# One minibinder and the Mth938 domain-containing protein: a walk through the interface

The surface covered here is a patchwork. A tryptophan in a loop offers a broad greasy face, with strand residues beside it. On one side lie a methionine and a glutamate; on the other, a lysine, an aspartate, a histidine and a threonine. A binder must therefore satisfy both oily and charged neighbors.

The target is the Mth938 domain-containing protein from Euteleostomi. Every structure and every binding outcome below is computed, not measured.

Target sequence: MASPTIASLSWGQMKVQGSTLTYKDCKVWPGGSRAWDWRETGTEHSPGVQPADVKEVAEKGVQTLVIGRGMSEALKVPPSTVEYLQKQGINVRVLQTEQAVKEYNALVAQGVRVGGVFHSTC

Starting binder sequence: SPPESEEERLLRLQRLFGRLLVRMIRMMKRMGMSEERIKRIIRRFVRRYAGHIIEVDDDVFDDLYQQ

Co-folded model of the target and the binder:
Amino acid sequence: MASPTIASLSWGQMKVQGSTLTYKDCKVWPGGSRAWDWRETGTEHSPGVQPADVKEVAEKGVQTLVIGRGMSEALKVPPSTVEYLQKQGINVRVLQTEQAVKEYNALVAQGVRVGGVFHSTC
Amino acid sequence: SPPESEEERLLRLQRLFGRLLVRMIRMMKRMGMSEERIKRIIRRFVRRYAGHIIEVDDDVFDDLYQQ
């Protein structure tokens, strides 16, 4: 299954190829996407993205996982989460969300099995 | 440097408004206002002055309020 393209990004709104939903926070992987609901894991901007937030995407067999940490980079990404992914052999890219979407879509265009978790507000 | 595209300008305005809203919320918290009152004030402000720039539904408000 190919990774879906992120079709649009604005502050607080994301659309993903193959989905009729508009997301504020989203997870994407080869063949799918869904809302990233921080209540499922107890995530807050600090200490930030937990291994549990990225586990579902990592388990889809991605080569690279892109983390969009917000438009103002307010969402922290602890070293433990990066290390968790690296131990799975996954290349990790942590970027401001506009840059994260650009890099994610470039990887999709290259045929990379890329996944991501994106925060489109602060 | 290259001129900013219309899309890039809109995103920049949205980011600036987001930061303004956080500062307003922090001020109102310091004044002792309830979360419910802050929410009403913020959503009215956005509707009146920025409804074509940024949308603030419950999930977005909660995100701003957490800051």
């Amino acid at each position: 299954m190919a990774s879906p393209t992120i079709a649009s990004l604005s502050w607080g709104q994301m659309k993903v190829q193959g989905s009729t939903l508009t997301y504020k926070d989203c997870k994407v992987w080869p063949g799918g996407s869904r809302a990233w609901d921080w209540r499922e894991t107890g995530t807050e901007h600090s200490p930030g993205v937990q291994p549990a937030d990225v586990k579902e995407v990592a388990e889809k067999g991605v080569q690279t996982l892109v983390i969009g940490r917000g438009m103002s980079e307010a969402l922290k990404v602890p070293p433990s989460t990066v290390e968790y992914l690296q131990k799975q052999g996954i290349n990790v890219r942590v970027l401001q969300t506009e840059q994260a979407v650009k890099e994610y879509n470039a990887l999709v265009a290259q045929g990379v099995r890329v996944g991501g978790v994106f925060h489109s507000t602060c | 440097s290259p001129p900013e595209s219309e899309e890039e300008r809109l995103l920049r305005l949205q980011r600036l408004f987001g930061r303004l809203l956080v500062r307003m919320i922090r001020m109102m918290k310091r004044m002792g206002m309830s979360e419910e009152r802050i929410k009403r004030i913020i959503r009215r402000f956005v509707r009146r002055y920025a409804g074509h720039i940024i949308e603030v539904d419950d999930d977005v408000f909660d995100d701003l309020y957490q800051q």

The binder is a 67-residue minibinder that meets the target mainly through its first and third helices. Helix 1 runs past the target's Trp11, Met71 and Glu98. Helix 3 and the residues flanking it reach Trp11, Lys24, His45 and Thr121. Each variant below is compared with the working design, meaning the best one so far, which at first is the starting design.

1. What happens when Gln14Tyr on helix 1 is combined with Asp63Leu on helix 3? Result: the variant ranks far lower, and the starting design stays the working design. Gln14 hydrogen-bonds to the backbone of the target's Trp11 and packs against that residue, while Asp63 hydrogen-bonds to His45 and Thr121. The variant's own pose is too uncertain to read. Leucine cannot replace aspartate's polar contacts, which may contribute, but the pair leaves the blame unassigned.

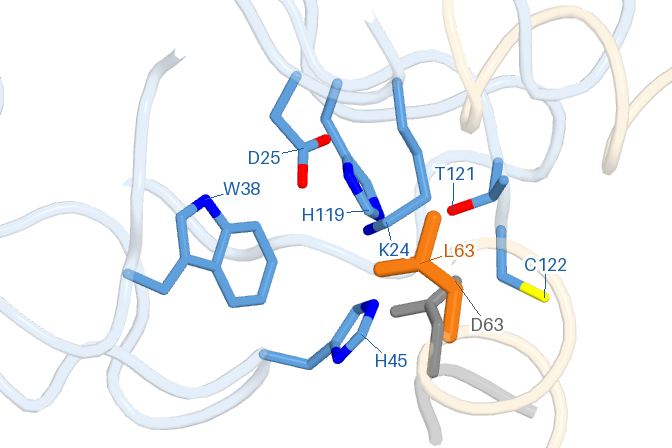
Binder substitution Asp63Leu laid onto the earlier design's pose, old side chain gray and new one orange, near the target's Lys24, Asp25, Trp38, His45, His119, Thr121 and Cys122 in blue. Throughout, dashed lines are the polar contacts of just the one model drawn; only those that persist from model to model count as bonds in the text.

2. Can helix 3 take Asp63Thr alone? Result: predicted affinity decreases, and the working design is unchanged. Asp63 starts with hydrogen bonds to the target's His45 and Thr121; no reliable contacts can be assigned to Thr63. Threonine is polar but uncharged, so the loss of negative charge close to a histidine and a lysine is a likely factor.

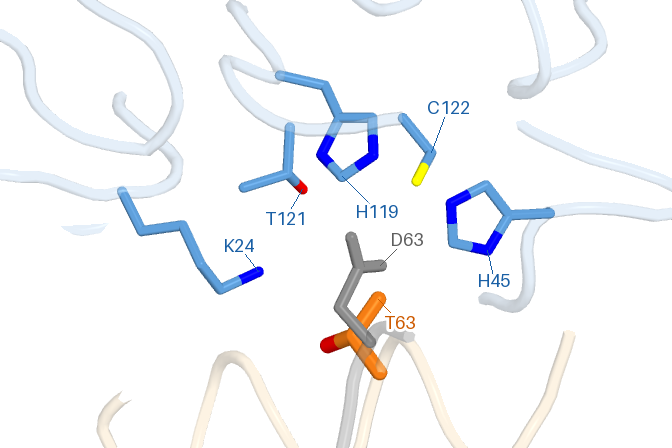
Binder substitution Asp63Thr laid onto the earlier design's pose, near the target's Lys24, His45, His119, Thr121 and Cys122.

3. What if the acid is kept but lengthened, with Asp63Glu, alongside Leu64Phe next door? Result: this variant ranks lower too, and it is not carried forward. Before the change, Asp63 bonds to the target's His45 and Thr121, and Leu64 packs on Trp11. The model is unsure where either new side chain sits. Both are larger than the originals, so crowding is possible, though the pair does not show which one matters.

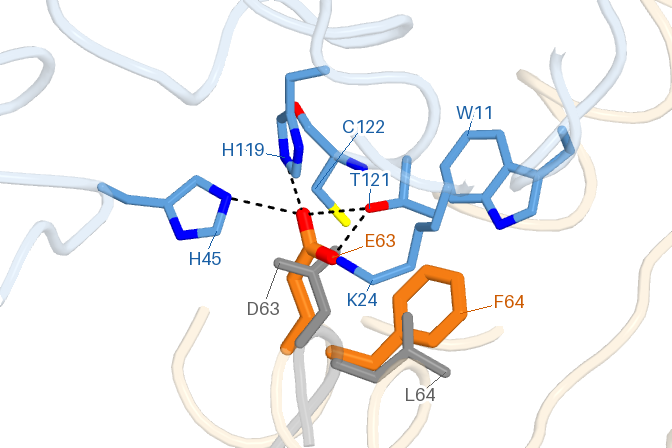
Binder substitutions Asp63Glu and Leu64Phe, near the target's Trp11, Lys24, His45, His119, Thr121 and Cys122.

4. What do two charged residues do on helix 1, as Leu10Arg and Leu16Glu? Result: the predicted effect is strongly positive, and this variant becomes the working design. Neither position has a steady contact with the target, before or after. The one gain is elsewhere: the binder's Arg19 now hydrogen-bonds to the target's Ser72. Charged side chains may simply suit these positions better than greasy ones, but the contacts explain little of the gain, and the two substitutions are not separated.

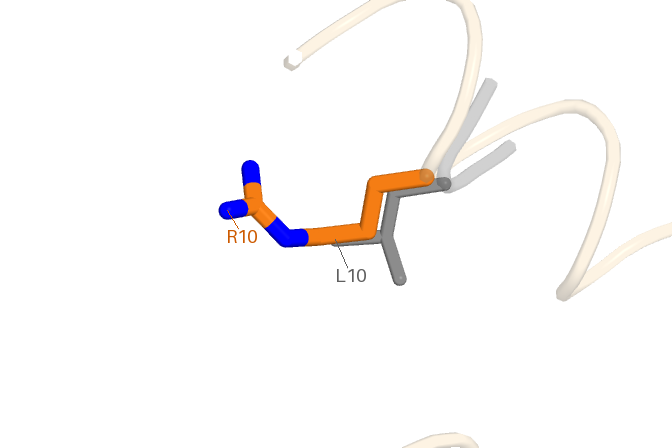
Binder substitution Leu10Arg, with no target residue close enough to be drawn.

5. Is Leu11Ile, a swap between two greasy residues of equal size on helix 1, a quiet one? Result: it is predicted to be strongly deleterious, so Leu11 stays. Leu11 packs on the target's Ser10 and Glu98, whereas Ile11 has no dependable pose. Since size and greasiness barely change, the difference in side-chain shape is the likeliest cause.

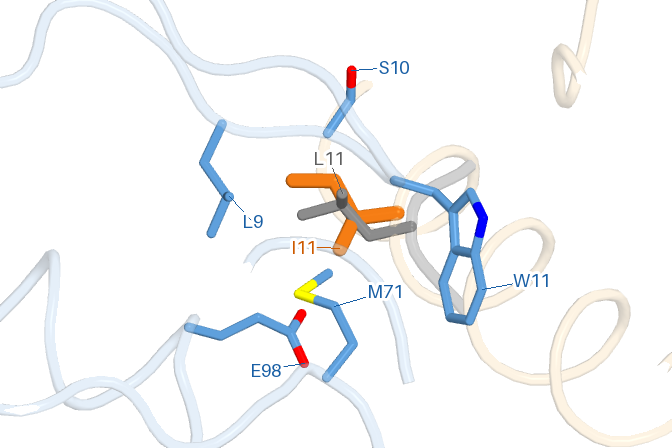
Binder substitution Leu11Ile, near the target's Leu9, Ser10, Trp11, Met71 and Glu98.

6. How does helix 3 respond to Asp59Ser? Result: the variant ranks far higher and is the new working design, now carrying Leu10Arg, Leu16Glu and Asp59Ser. Asp59 packs on the target's Lys24; Ser59 keeps that packing and adds a hydrogen bond to the same lysine. Nearby, Asp63 gains packing on Thr121 but loses its bond to His45 and sits close to the like-charged Asp25. A small polar residue seems to suit this spot, though why it beats an acid beside a lysine is not clear from the contacts.

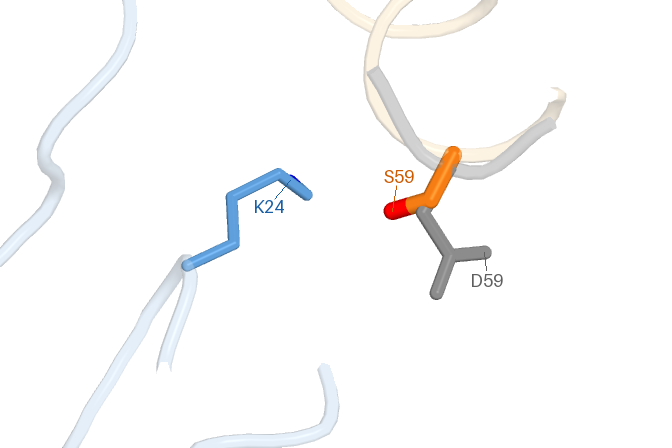
Binder substitution Asp59Ser, near the target's Lys24.

7. What follows from Ile54Met in the loop before helix 3, together with Val60Asp on the helix? Result: predicted affinity decreases sharply, and the working design stands. Ile54 packs on the target's Trp11, and Val60 packs on Trp11 and Thr121. The new contacts cannot be trusted. Placing a charge against a greasy tryptophan is a plausible problem, but this pair alone cannot assign the loss.

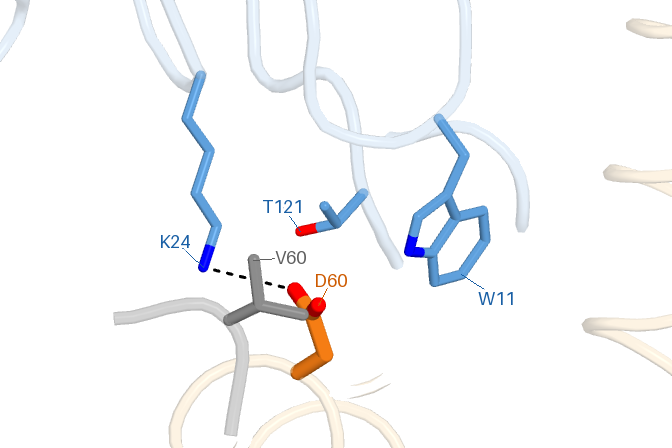
Binder substitution Val60Asp, near the target's Trp11, Lys24 and Thr121.

8. And Ile54Met with its loop neighbor changed as well, Glu55Lys? Result: the pair is predicted to be neutral, and the working design is kept. Met54 packs on the target's Trp11 just as Ile54 does, and residue 55 only grazes Gln13 either way. One greasy side chain replacing another probably preserves what matters here.

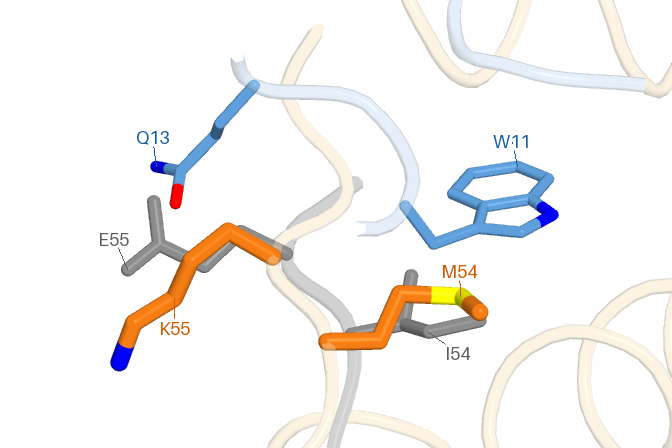
Binder substitutions Ile54Met and Glu55Lys, near the target's Trp11 and Gln13.

9. What does Val60Asp do by itself? Result: it ranks far lower, and Val60 remains. The valine's packing on the target's Trp11 and Thr121 gives way to an aspartate with no settled position. With no second substitution to share the blame, the likely reason is a charged group put where a greasy one was in contact with tryptophan.

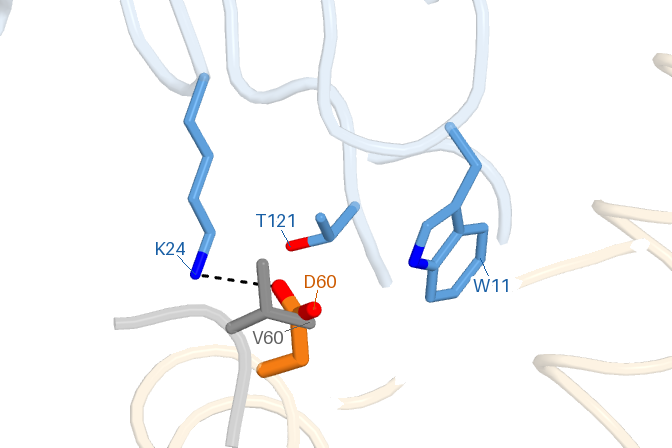
Binder substitution Val60Asp on its own, near the target's Trp11, Lys24 and Thr121.

10. Can helix 1 accept Leu11Met and Arg15Tyr together? Result: the predicted effect is strongly negative, and neither is adopted. Met11 holds on to the target's Ser10 and Glu98 and adds Met71. Tyr15 still packs on Met71 but gives up Arg15's salt bridge with Glu98, and the bond from the binder's Arg19 to Ser72 disappears. Losing a positive charge opposite Glu98 may weigh more than the added packing, though the two substitutions are not tested apart.

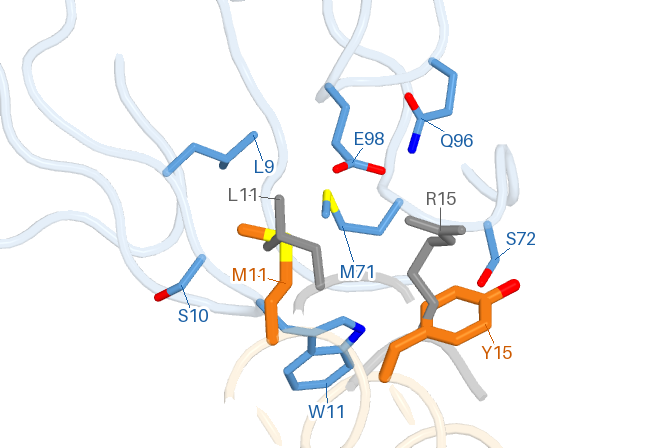
Binder substitutions Leu11Met and Arg15Tyr, near the target's Leu9, Ser10, Trp11, Met71, Ser72, Gln96 and Glu98.

11. Would Asp63Gln, polar but neutral, serve on helix 3? Result: the variant ranks far lower, leaving Asp63 in place. In the working design Asp63 forms a salt bridge with the target's Lys24 and both bonds to and packs on Thr121, despite lying near Asp25. Gln63 has no well-defined pose. Glutamine cannot form that salt bridge, which probably matters more than any relief from Asp25.

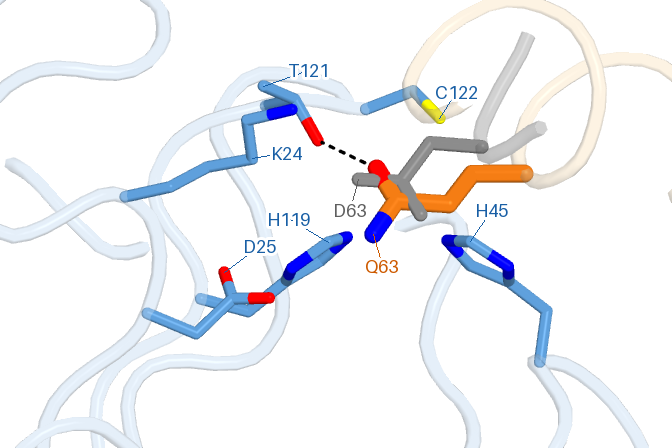
Binder substitution Asp63Gln, near the target's Lys24, Asp25, His45, His119, Thr121 and Cys122.

12. What if both helices lose a charge, through Arg15Leu and Asp63Thr? Result: predicted affinity drops heavily, and the working design holds. Arg15 pairs with the target's Glu98 and packs on Met71; Asp63 pairs with Lys24 and contacts Thr121. The prediction does not place the replacements with confidence. Neither can form a salt bridge, a likely shared weakness, but their separate costs are unknown.

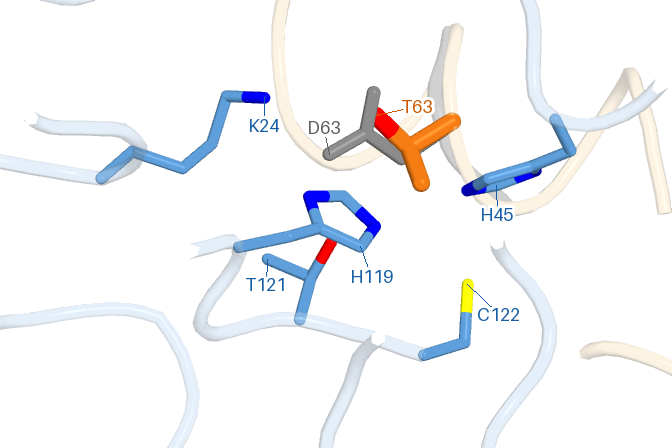
Binder substitution Asp63Thr laid onto the earlier design's pose, near the target's Lys24, His45, His119, Thr121 and Cys122.

13. Does a large aromatic help at helix 1, with Leu11Trp paired with Gln66His on helix 3? Result: the pair is predicted to be deleterious and is set aside. Trp11 of the binder reaches more of the target: Leu9, Met71, Glu98 and Lys102, with a hydrogen bond to the backbone of Leu9. But His66 merely brushes His45, where Gln66 bonded to it and also packed on Glu44, and Gln67 loses His45 too. The losses around His45 may outweigh the gains, although the bulky tryptophan could also carry a cost.

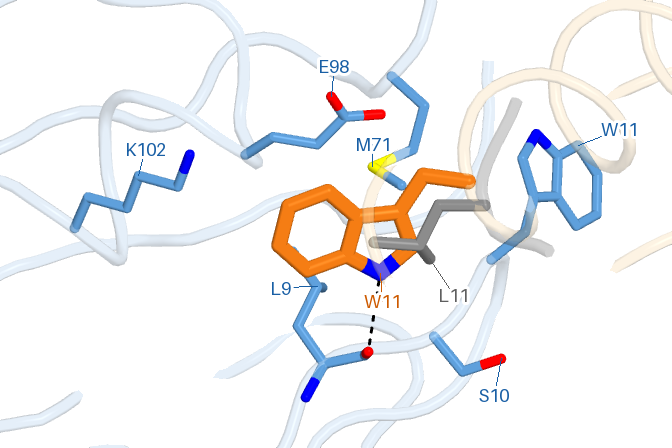
Binder substitution Leu11Trp, near the target's Leu9, Ser10, Trp11, Met71, Glu98 and Lys102.

14. What comes of Gly18Trp on helix 1 with Gln67Asp near the binder's end? Result: the variant ranks lower, so the working design does not change. Trp18 packs on the target's Trp11, and Arg10 picks up bonds to Leu9 and Ser10. Against that, Asp67 loses the bond to His45, and Asp63 loses its salt bridge with Lys24. The lost polar contacts may explain the drop; which substitution causes it is unresolved.

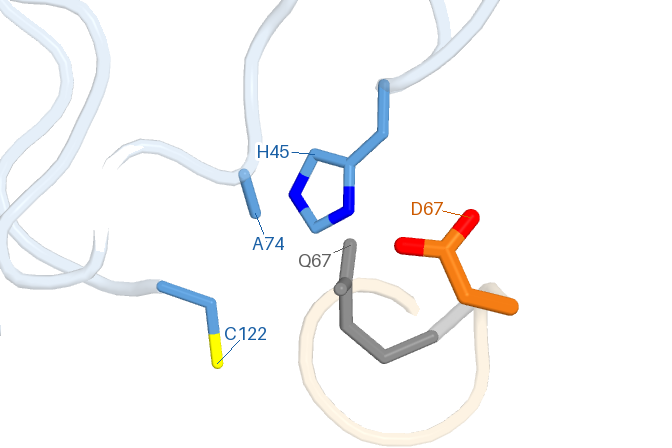
Binder substitution Gln67Asp, near the target's His45, Ala74 and Cys122.

15. How do two greasy replacements fare, Arg15Leu and Gln66Phe? Result: the predicted effect is strongly negative, and both are dropped. Leu15 still packs on the target's Met71 but has no salt bridge with Glu98. Phe66 scarcely meets His45, losing the hydrogen bonds of Gln66, and Gln67's bond to His45 goes as well. Neither new side chain can replace the lost polar contacts, a probable reason for the fall, with the shares unknown.

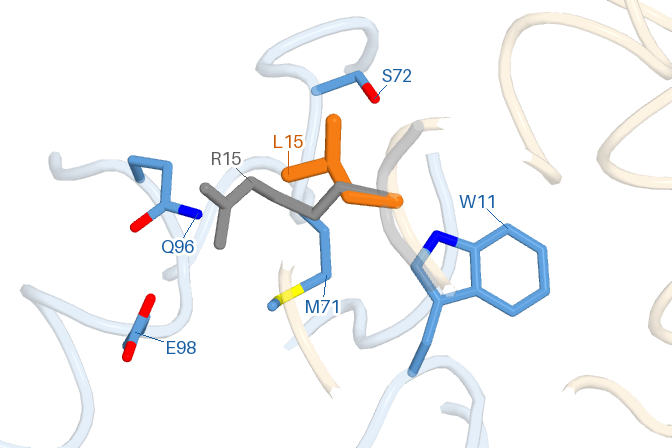
Binder substitution Arg15Leu, near the target's Trp11, Met71, Ser72, Gln96 and Glu98.

16. What do Glu8Asn and Gln14Asp do on helix 1? Result: together they rank far lower, and the working design keeps Glu8 and Gln14. Residue 8 has only a marginal contact with the target's Lys102 in both versions. Asp14 still packs on Trp11 but no longer bonds to its backbone. That lost bond is the clearest change and may matter, yet Glu8Asn also removes a negative charge near a lysine.

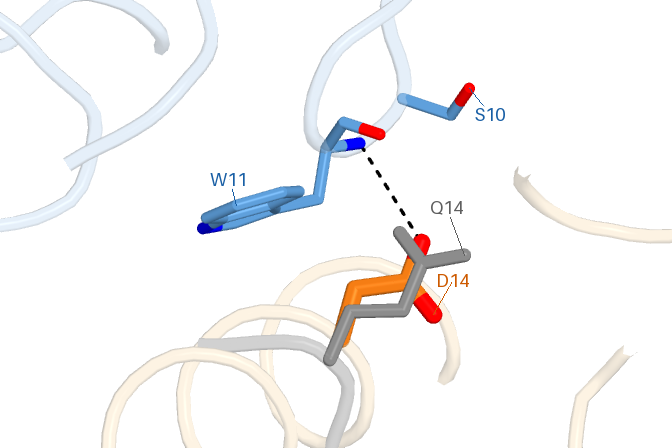
Binder substitution Gln14Asp, near the target's Ser10 and Trp11.

17. Is Asp63Asn, nearly identical in size, close enough? Result: it is predicted to be strongly deleterious, and Asp63 stays. The aspartate's salt bridge with the target's Lys24 and its contacts with Thr121 are replaced by a side chain whose placement is unclear. Because size hardly changes, the missing negative charge is the most likely reason.

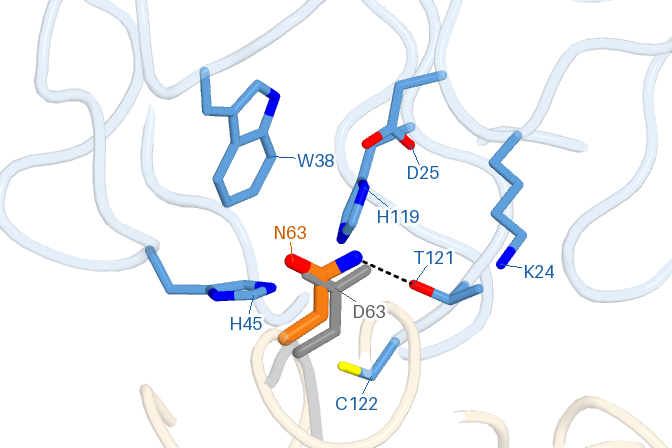
Binder substitution Asp63Asn, near the target's Lys24, Asp25, Trp38, His45, His119, Thr121 and Cys122.

The best design overall is therefore the one from variant 6, which combines Leu10Arg, Leu16Glu and Asp59Ser. It is predicted to rank far above the starting design, with a confident modelled interface.

Final binder sequence: SPPESEEERRLRLQREFGRLLVRMIRMMKRMGMSEERIKRIIRRFVRRYAGHIIEVDDSVFDDLYQQ

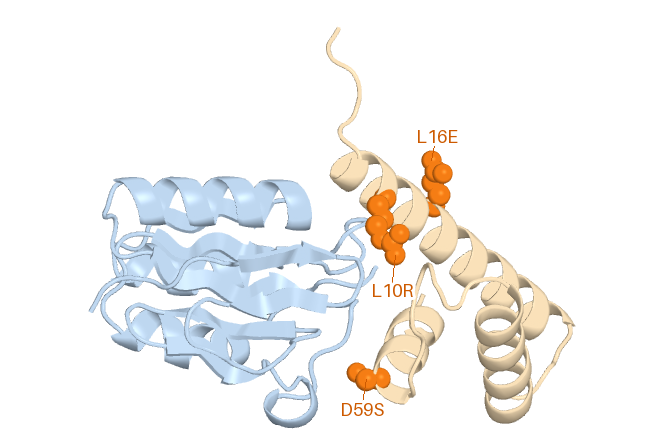
The whole final complex, target pale blue and binder pale orange, with the side chains that differ from the start as orange spheres.

What does this target want from a binder? The predictions favor a greasy contact with the target's Trp11, supplied by Ile54, Val60 and Leu64. Position 54 appears to tolerate methionine, while a charge at position 60 is best avoided.

Position 63 calls for a short acid facing Lys24 and Thr121. Threonine, glutamine and asparagine each rank lower on their own; glutamate and leucine also fall short, but only in pairs. Position 59, by contrast, favors a small polar serine over aspartate, even with the same lysine nearby.

On helix 1, the predictions favor leucine at position 11. Isoleucine fails alone, and methionine and tryptophan fail in company, so extra contacts there are no guarantee. Arg15, opposite Glu98, and Gln14, bonded to the backbone of Trp11, also look worth keeping, as do Gln66 and Gln67 around His45. All four were changed only in pairs, so that advice is softer. Finally, charged residues at positions 10 and 16 are favored as a pair, a reminder that side chains without steady target contacts can still shift a prediction.